Engineer: The target is a DUF1573 domain-containing protein from Crocinitomicaceae: MRLYFAIIFIALNSALGLGQEAEFHFLEKTTVKLGDFKEGETAKHKFYFVNSGDAPLLIYAADVSCSCTKTKFTSTPIAPGDTSFFEVTFDTNGKYYWQDREILISSNAKKKEKLRIKLYVIPKEEEGH

The starting minibinder is: PEEEFERQVEAALEALLEEVARDPVAEETRRAARRRSRATLRRVLRRALRNRGGEYRFVPAAQ

Folding the sequences together gives this model.
Amino acid sequence: MRLYFAIIFIALNSALGLGQEAEFHFLEKTTVKLGDFKEGETAKHKFYFVNSGDAPLLIYAADVSCSCTKTKFTSTPIAPGDTSFFEVTFDTNGKYYWQDREILISSNAKKKEKLRIKLYVIPKEEEGH
Amino acid sequence: PEEEFERQVEAALEALLEEVARDPVAEETRRAARRRSRATLRRVLRRALRNRGGEYRFVPAAQ
Repeated sequence: MRLYFAIIFIALNSALGLGQEAEFHFLEKTTVKLGDFKEGETAKHKFYFVNSGDAPLLIYAADVSCSCTKTKFTSTPIAPGDTSFFEVTFDTNGKYYWQDREILISSNAKKKEKLRIKLYVIPKEEEGH
Repeated sequence: PEEEFERQVEAALEALLEEVARDPVAEETRRAARRRSRATLRRVLRRALRNRGGEYRFVPAAQ
């Protein structure tokens, strides 16, 4: 029974002649400057977005350049108009001065999205005086 | 019908903005990021919700 409802829903949307495309609409700029951090602190930011498309949005992965950057995001479909976020955390241990980290989002959205955090890490040695 | 839809759009907008405002992580770093305007978000929500049934939802991140 539920499979038939899903099939009918998909067929109706296809009959509208529009591409069925998921789309991110981020509530803020996707490049953020987080300010200064003391080495040992964790920097966090949430990139809120709406699925501004007309198909369910699926996030497959968030590719990062090092294990110091962690992400959290939903693996469940996000319906058109629904909101979610990417939570990004950055471990400042062993990092010094300017940091510029990109997160590449793998999804079924048409546009490839890239998130970027910039911050400054003050080494414990310099702070400790 | 149309009046009800517009109420749903406004409710979704208010729920979205309230969720962001309530989030301590978003509040702590809010000054570093520039939020899109209320009017833009309303327009986005209106378009996205028009061809969809059901109420607006906030989908939390997976653990």

How does it sit?

Analyst: All structures and outcomes here are computed predictions, not measurements. The binder's helices cover target Leu27, Tyr48 and Val50 and reach the Pro80 loop, while its short strand pairs with target Thr83. Mutations are always in the binder; abbreviated residues belong to the target unless marked otherwise.

Engineer: Alanine 48 rests against Ser52 and Pro80. What about alanine 48 to glycine?

Analyst: That is predicted to destabilize the complex greatly, leaving no reliable pose. Glycine probably removes useful packing and loosens the third helix.

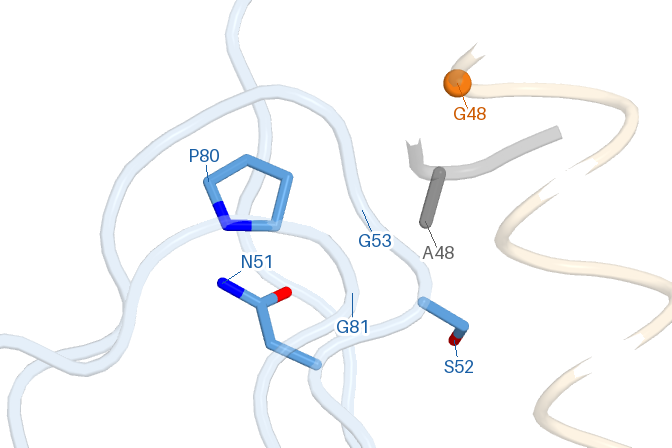
Alanine 48 (gray) to glycine (orange), overlaid on the parent's pose near target Ser52 and Pro80 (blue). The close-ups each come from a single predicted structure, whose polar contacts are dashed; some don't hold up in repeat predictions, and the text doesn't count them.

Engineer: Take valine 25 to glycine, glutamate 28 to alanine, asparagine 51 to arginine and glutamate 55 to threonine. The valine contacts Lys44, His45 and Lys46; glutamate 55 grazes Asp82; the others lack steady contacts.

Analyst: This design is predicted to bind more tightly and becomes the parent. Binder Arg51 forms a salt bridge with Asp54, and binder Thr29 switches its hydrogen bond from His45 to Glu28. Either could help, but no mutation is isolated.

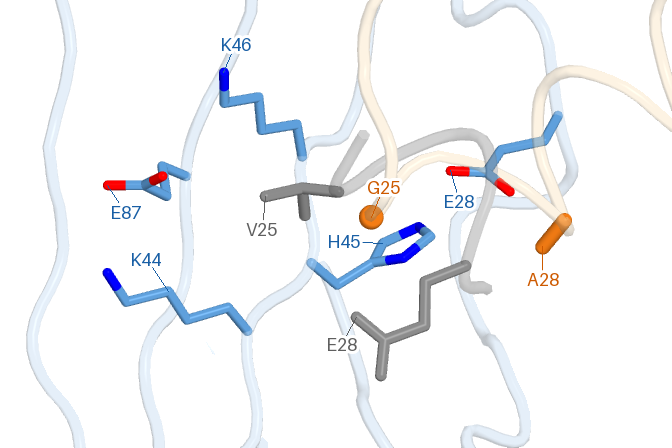
Valine 25 to glycine and glutamate 28 to alanine, near target Glu28 and His45.

Engineer: And glutamate 19 to arginine with alanine 33 to leucine? The glutamate brushes Tyr48; the alanine has no steady partner.

Analyst: The pair is predicted to stabilize the complex and is carried forward. Arginine lies against Tyr48, leucine covers Leu27, and binder Gly25 gains a backbone hydrogen bond with Lys46. Extra packing may explain the gain.

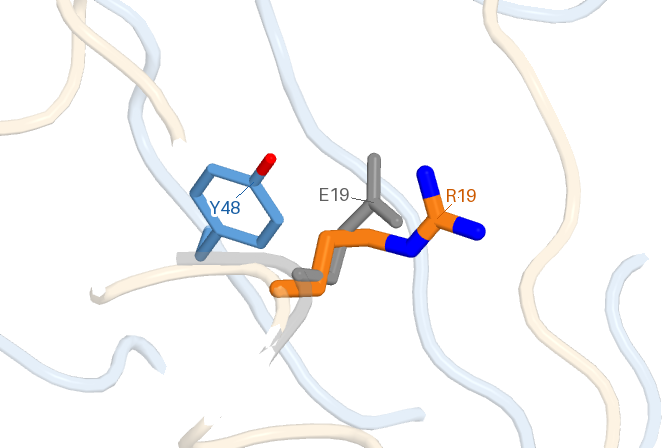
Glutamate 19 to arginine, beside target Tyr48.

Engineer: Consider arginine 19 to valine, valine 44 to glutamine, arginine 51 to lysine and alanine 62 to aspartate. The arginines meet Tyr48 and Asp54, valine covers His25, Val50 and Ser52, and alanine skims Phe73.

Analyst: Binding is predicted to be far weaker, with no dependable pose. Polar glutamine may suit Val50 poorly, though any of these could contribute.

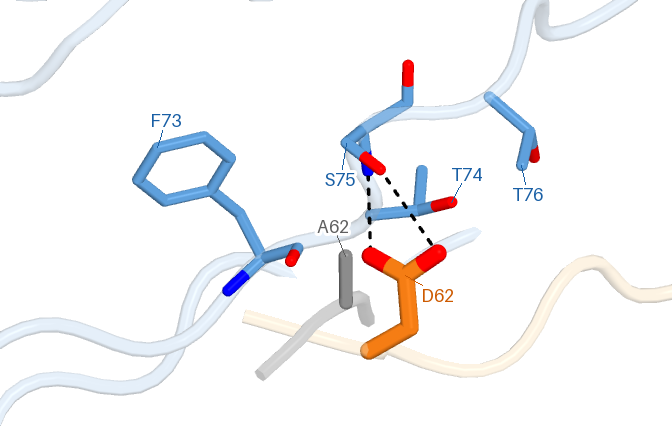
Alanine 62 to aspartate, near target Phe73 and Thr74.

Engineer: What of aspartate 23 to alanine, alanine 28 to serine, arginine 57 to glutamate and alanine 62 to leucine? Aspartate bonds to Lys46 and Tyr48, arginine to Asp82 and Thr83; both alanines make only glancing contact.

Analyst: They are predicted to destabilize the complex severely. The binder shifts, and although serine bonds to Glu28, the Lys46 salt bridge and position 57's strand pairing disappear. Those losses plausibly dominate.

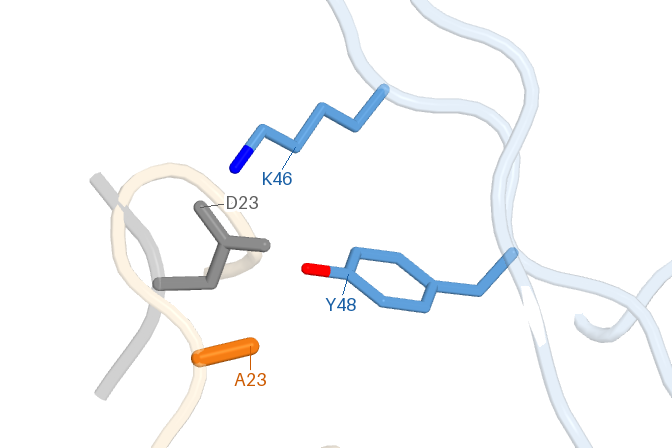
Aspartate 23 to alanine, beside target Lys46 and Tyr48.

Engineer: How about alanine 28 to valine, arginine 36 to valine, alanine 48 to leucine and alanine 61 to methionine? Respectively, they graze Glu28, bond to Leu27's backbone, meet Ser52 and Pro80, and contact Lys72, Phe73 and Phe85.

Analyst: The design is predicted to bind far more weakly, and its placement is uncertain. Larger side chains may crowd the close fits at 48 and 61.

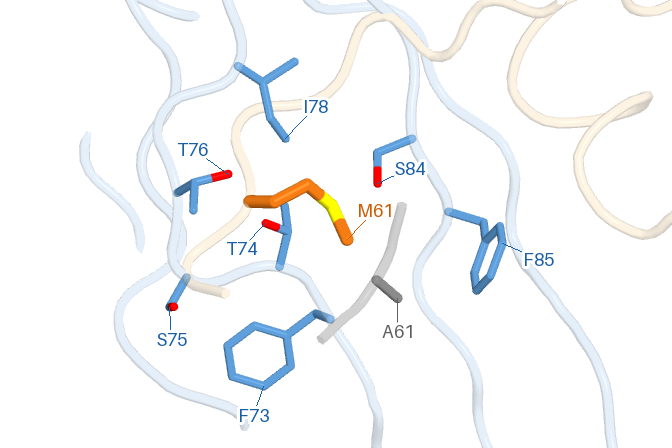
Alanine 61 to methionine, overlaid on the parent's pose near target Phe73 and Phe85.

Engineer: What does alanine 15 to glutamate do? That alanine has no steady target contact.

Analyst: It is predicted to stabilize the complex, giving the new parent. Glutamate makes no steady contact either. Binder Thr29 gains packing against Glu28 while binder Arg19 loses it against Tyr48, so the contacts offer no clear explanation.

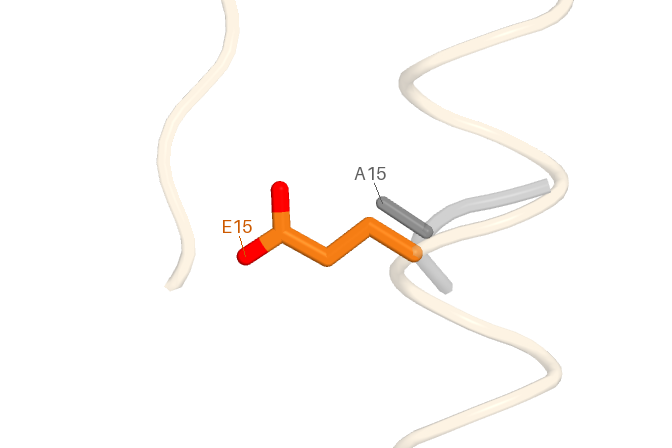
Alanine 15 to glutamate, with no target residue nearby.

Engineer: And glycine 25 to asparagine, where the backbone bonds to Lys46?

Analyst: Predicted binding is essentially unchanged, so the parent stays. Asparagine adds contact with Lys44 and keeps the backbone bond, which apparently does not require glycine.

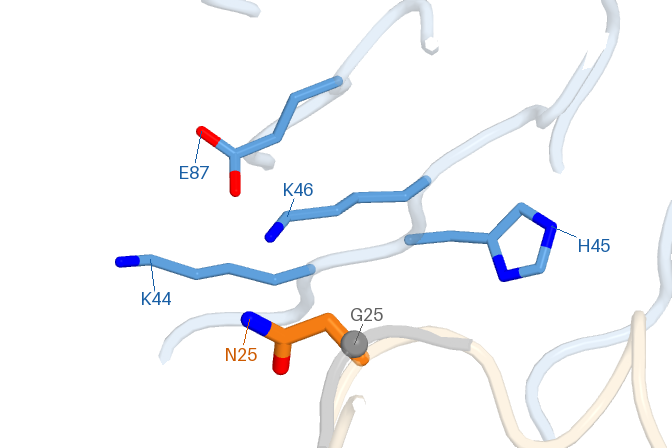
Glycine 25 to asparagine, near target Lys44 and Lys46.

Engineer: Take leucine 45 to threonine, alanine 48 to serine, leucine 49 to asparagine and alanine 61 to arginine. Their partners include Val50, Pro80, Gly81 and Phe85, respectively.

Analyst: Much weaker binding is predicted, without a trustworthy pose. Making these positions polar together probably spoils their hydrophobic packing.

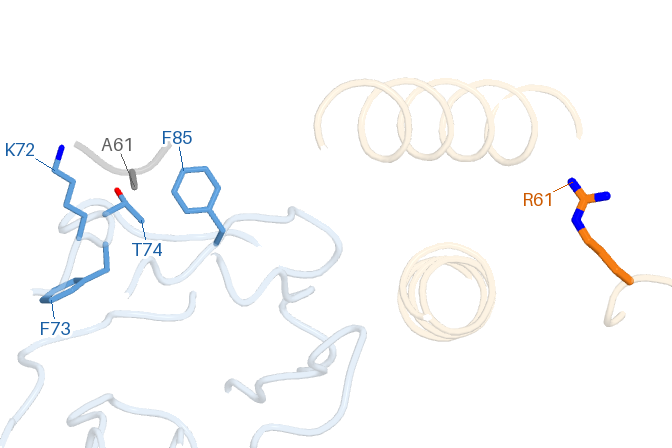
Alanine 61 to arginine, overlaid on the parent's pose near target Lys72 and Phe85.

Engineer: What about phenylalanine 58 to serine with alanine 61 to tryptophan? The ring spans Tyr48, Thr83, Ser84 and Phe85; the alanine also meets Phe85.

Analyst: They are predicted to destabilize the complex greatly. The binder moves, and neither replacement holds a steady contact. Losing the ring, adding bulk at 61, or both could be responsible.

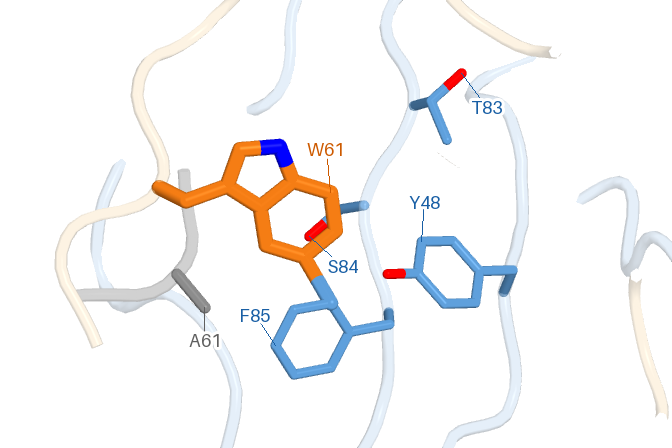
Alanine 61 to tryptophan, with the parent overlaid on the new pose and target Tyr48 and Phe85 shown.

Engineer: And alanine 48 to lysine, against Ser52 and Pro80?

Analyst: It is predicted to bind much more weakly. Lysine bonds to Pro80's backbone and forms a salt bridge with Asp82, but its helix loses contacts with Val50 and Gly81. Alanine seems to allow a close fit that new polar bonds cannot replace.

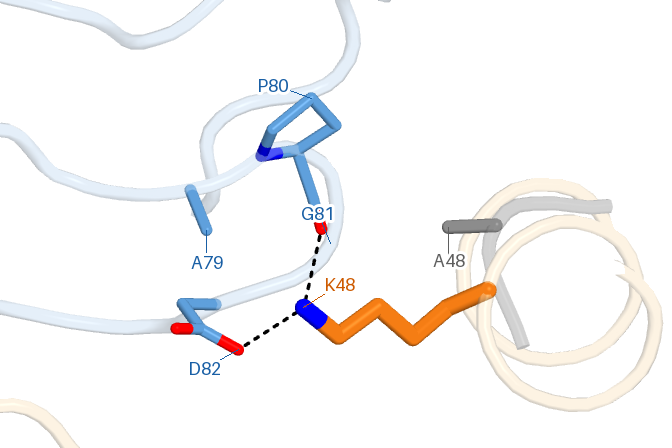
Alanine 48 to lysine near target Pro80 and Asp82, with the parent overlaid on the new pose.

Engineer: Consider arginine 52 to serine. The arginine lies along Ala79 and Pro80, bonds to Pro80's backbone and pairs with Asp82.

Analyst: The mutation is predicted to destabilize the complex sharply. Serine keeps only packing against Pro80, presumably being too short for the hydrogen bond and lacking the charge for the salt bridge.

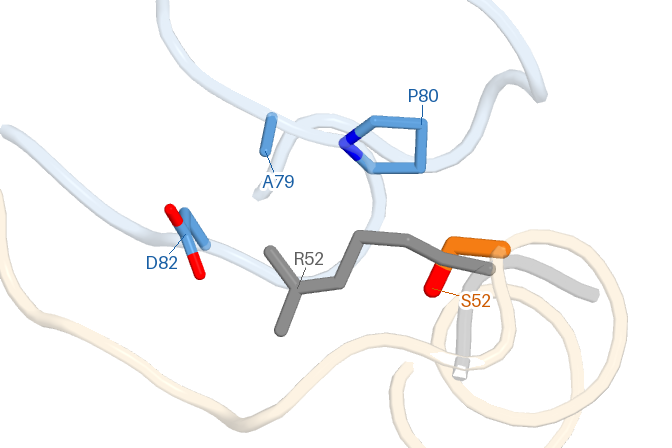
Arginine 52 to serine, near target Ala79, Pro80 and Asp82.

Engineer: What of threonine 29 to lysine? Threonine touches Leu27 and hydrogen-bonds to Glu28 and Lys46's backbone.

Analyst: This design is predicted to bind more weakly. Lysine reaches Tyr48 and keeps the Lys46 bond, but loses those to Glu28. Binder Asp23 and Gly25 also release Lys46, suggesting that the longer, positive side chain disturbs this network.

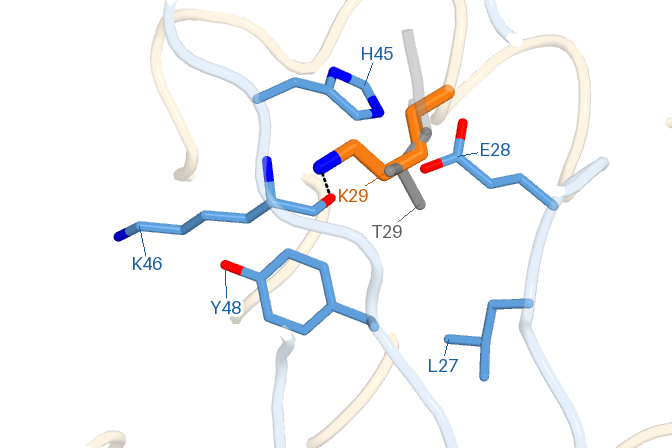
Threonine 29 to lysine, among target Glu28, Lys46 and Tyr48.

Engineer: How does leucine 49 to phenylalanine fare, over Gly81?

Analyst: Far weaker binding is predicted. The ring still meets Gly81, and the contacts do not explain the drop.

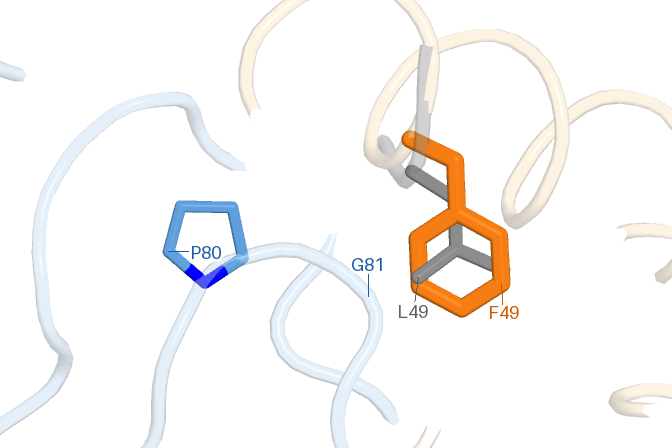
Leucine 49 to phenylalanine, beside target Pro80 and Gly81.

Engineer: And leucine 41 to tyrosine with arginine 51 to asparagine? Leucine touches Leu27; arginine pairs with Asp54.

Analyst: Together they are predicted to destabilize the complex greatly. Tyrosine adds a hydrogen bond to Leu27's backbone, while asparagine touches Asp54 without a salt bridge. Lost charge or added bulk may outweigh the new bond.

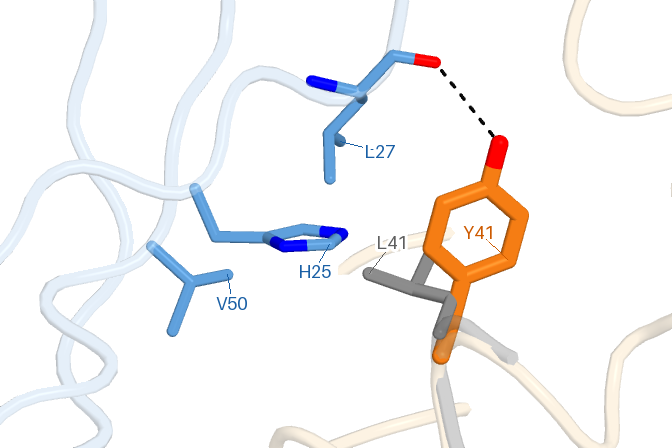
Leucine 41 to tyrosine, near target His25, Leu27 and Val50.

Engineer: Take leucine 16 to methionine with arginine 19 to tyrosine. Leucine contacts Leu27 and Thr83; arginine now only brushes Tyr48.

Analyst: The design is predicted to bind far more weakly. Methionine additionally reaches Val50 and tyrosine merely grazes Tyr48, while binder Gly25 loses its Lys46 bond and binder Leu41 leaves Leu27. Those indirect losses may be the cost.

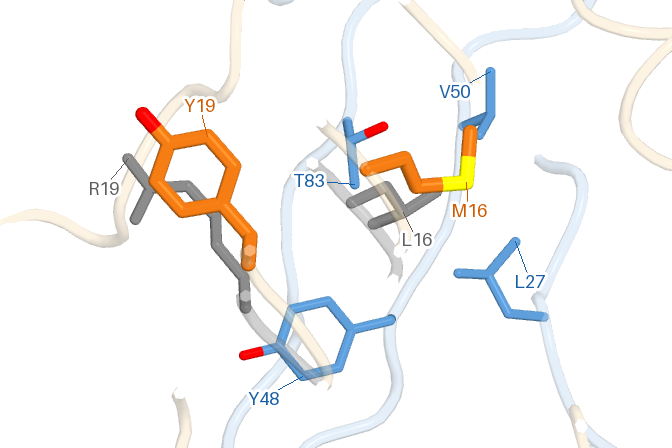
Leucine 16 to methionine and arginine 19 to tyrosine, near target Leu27, Tyr48 and Val50.

Engineer: What about threonine 55 to lysine? Threonine skims Asp82.

Analyst: Predicted stability is about the same, and the parent stays. Lysine also only skims Asp82, probably too loosely for its charge to matter.

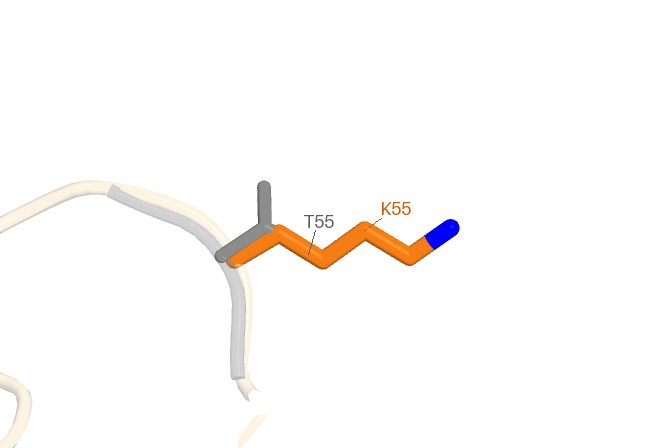
Threonine 55 to lysine, with no target residue close enough to show.

Engineer: Which design comes out best?

Analyst: The one carrying binder Glu15, Arg19, Gly25, Ala28, Leu33, Arg51 and Thr55. It has a confidently modelled interface and is predicted to bind far more tightly than the start: PEEEFERQVEAALEELLERVARDPGAEATRRALRRRSRATLRRVLRRALRRRGGTYRFVPAAQ

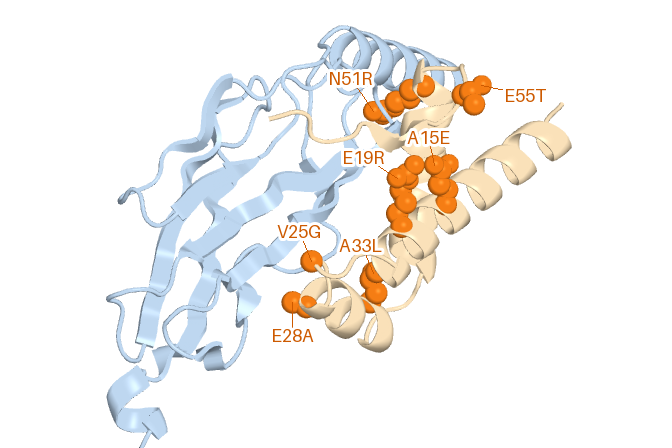
The final complex, with the target pale blue, the binder pale orange and mutated side chains as orange spheres.

Engineer: What does this target want from a binder?

Analyst: The predictions favor nonpolar side chains at binder positions 16, 33, 41, 44 and 45 over target Leu27 and Val50, with alanine at 48 and leucine at 49 against the Pro80 loop. They favor keeping the strand paired with target Thr83, along with binder Phe58 and a small residue at 61. Apart from 48 and 49, that evidence comes from combined mutations.

Among polar contacts, they favor binder Arg52 against target Asp82 and binder Thr29 against target Glu28, and less certainly binder Asp23 and Arg51 against target Lys46 and Asp54. Binder positions 25 and 55 tolerate some change. The predictions argue against resizing alanine 48, placing phenylalanine at 49, making the helical contact face polar, or gaining one bond at the expense of surrounding packing.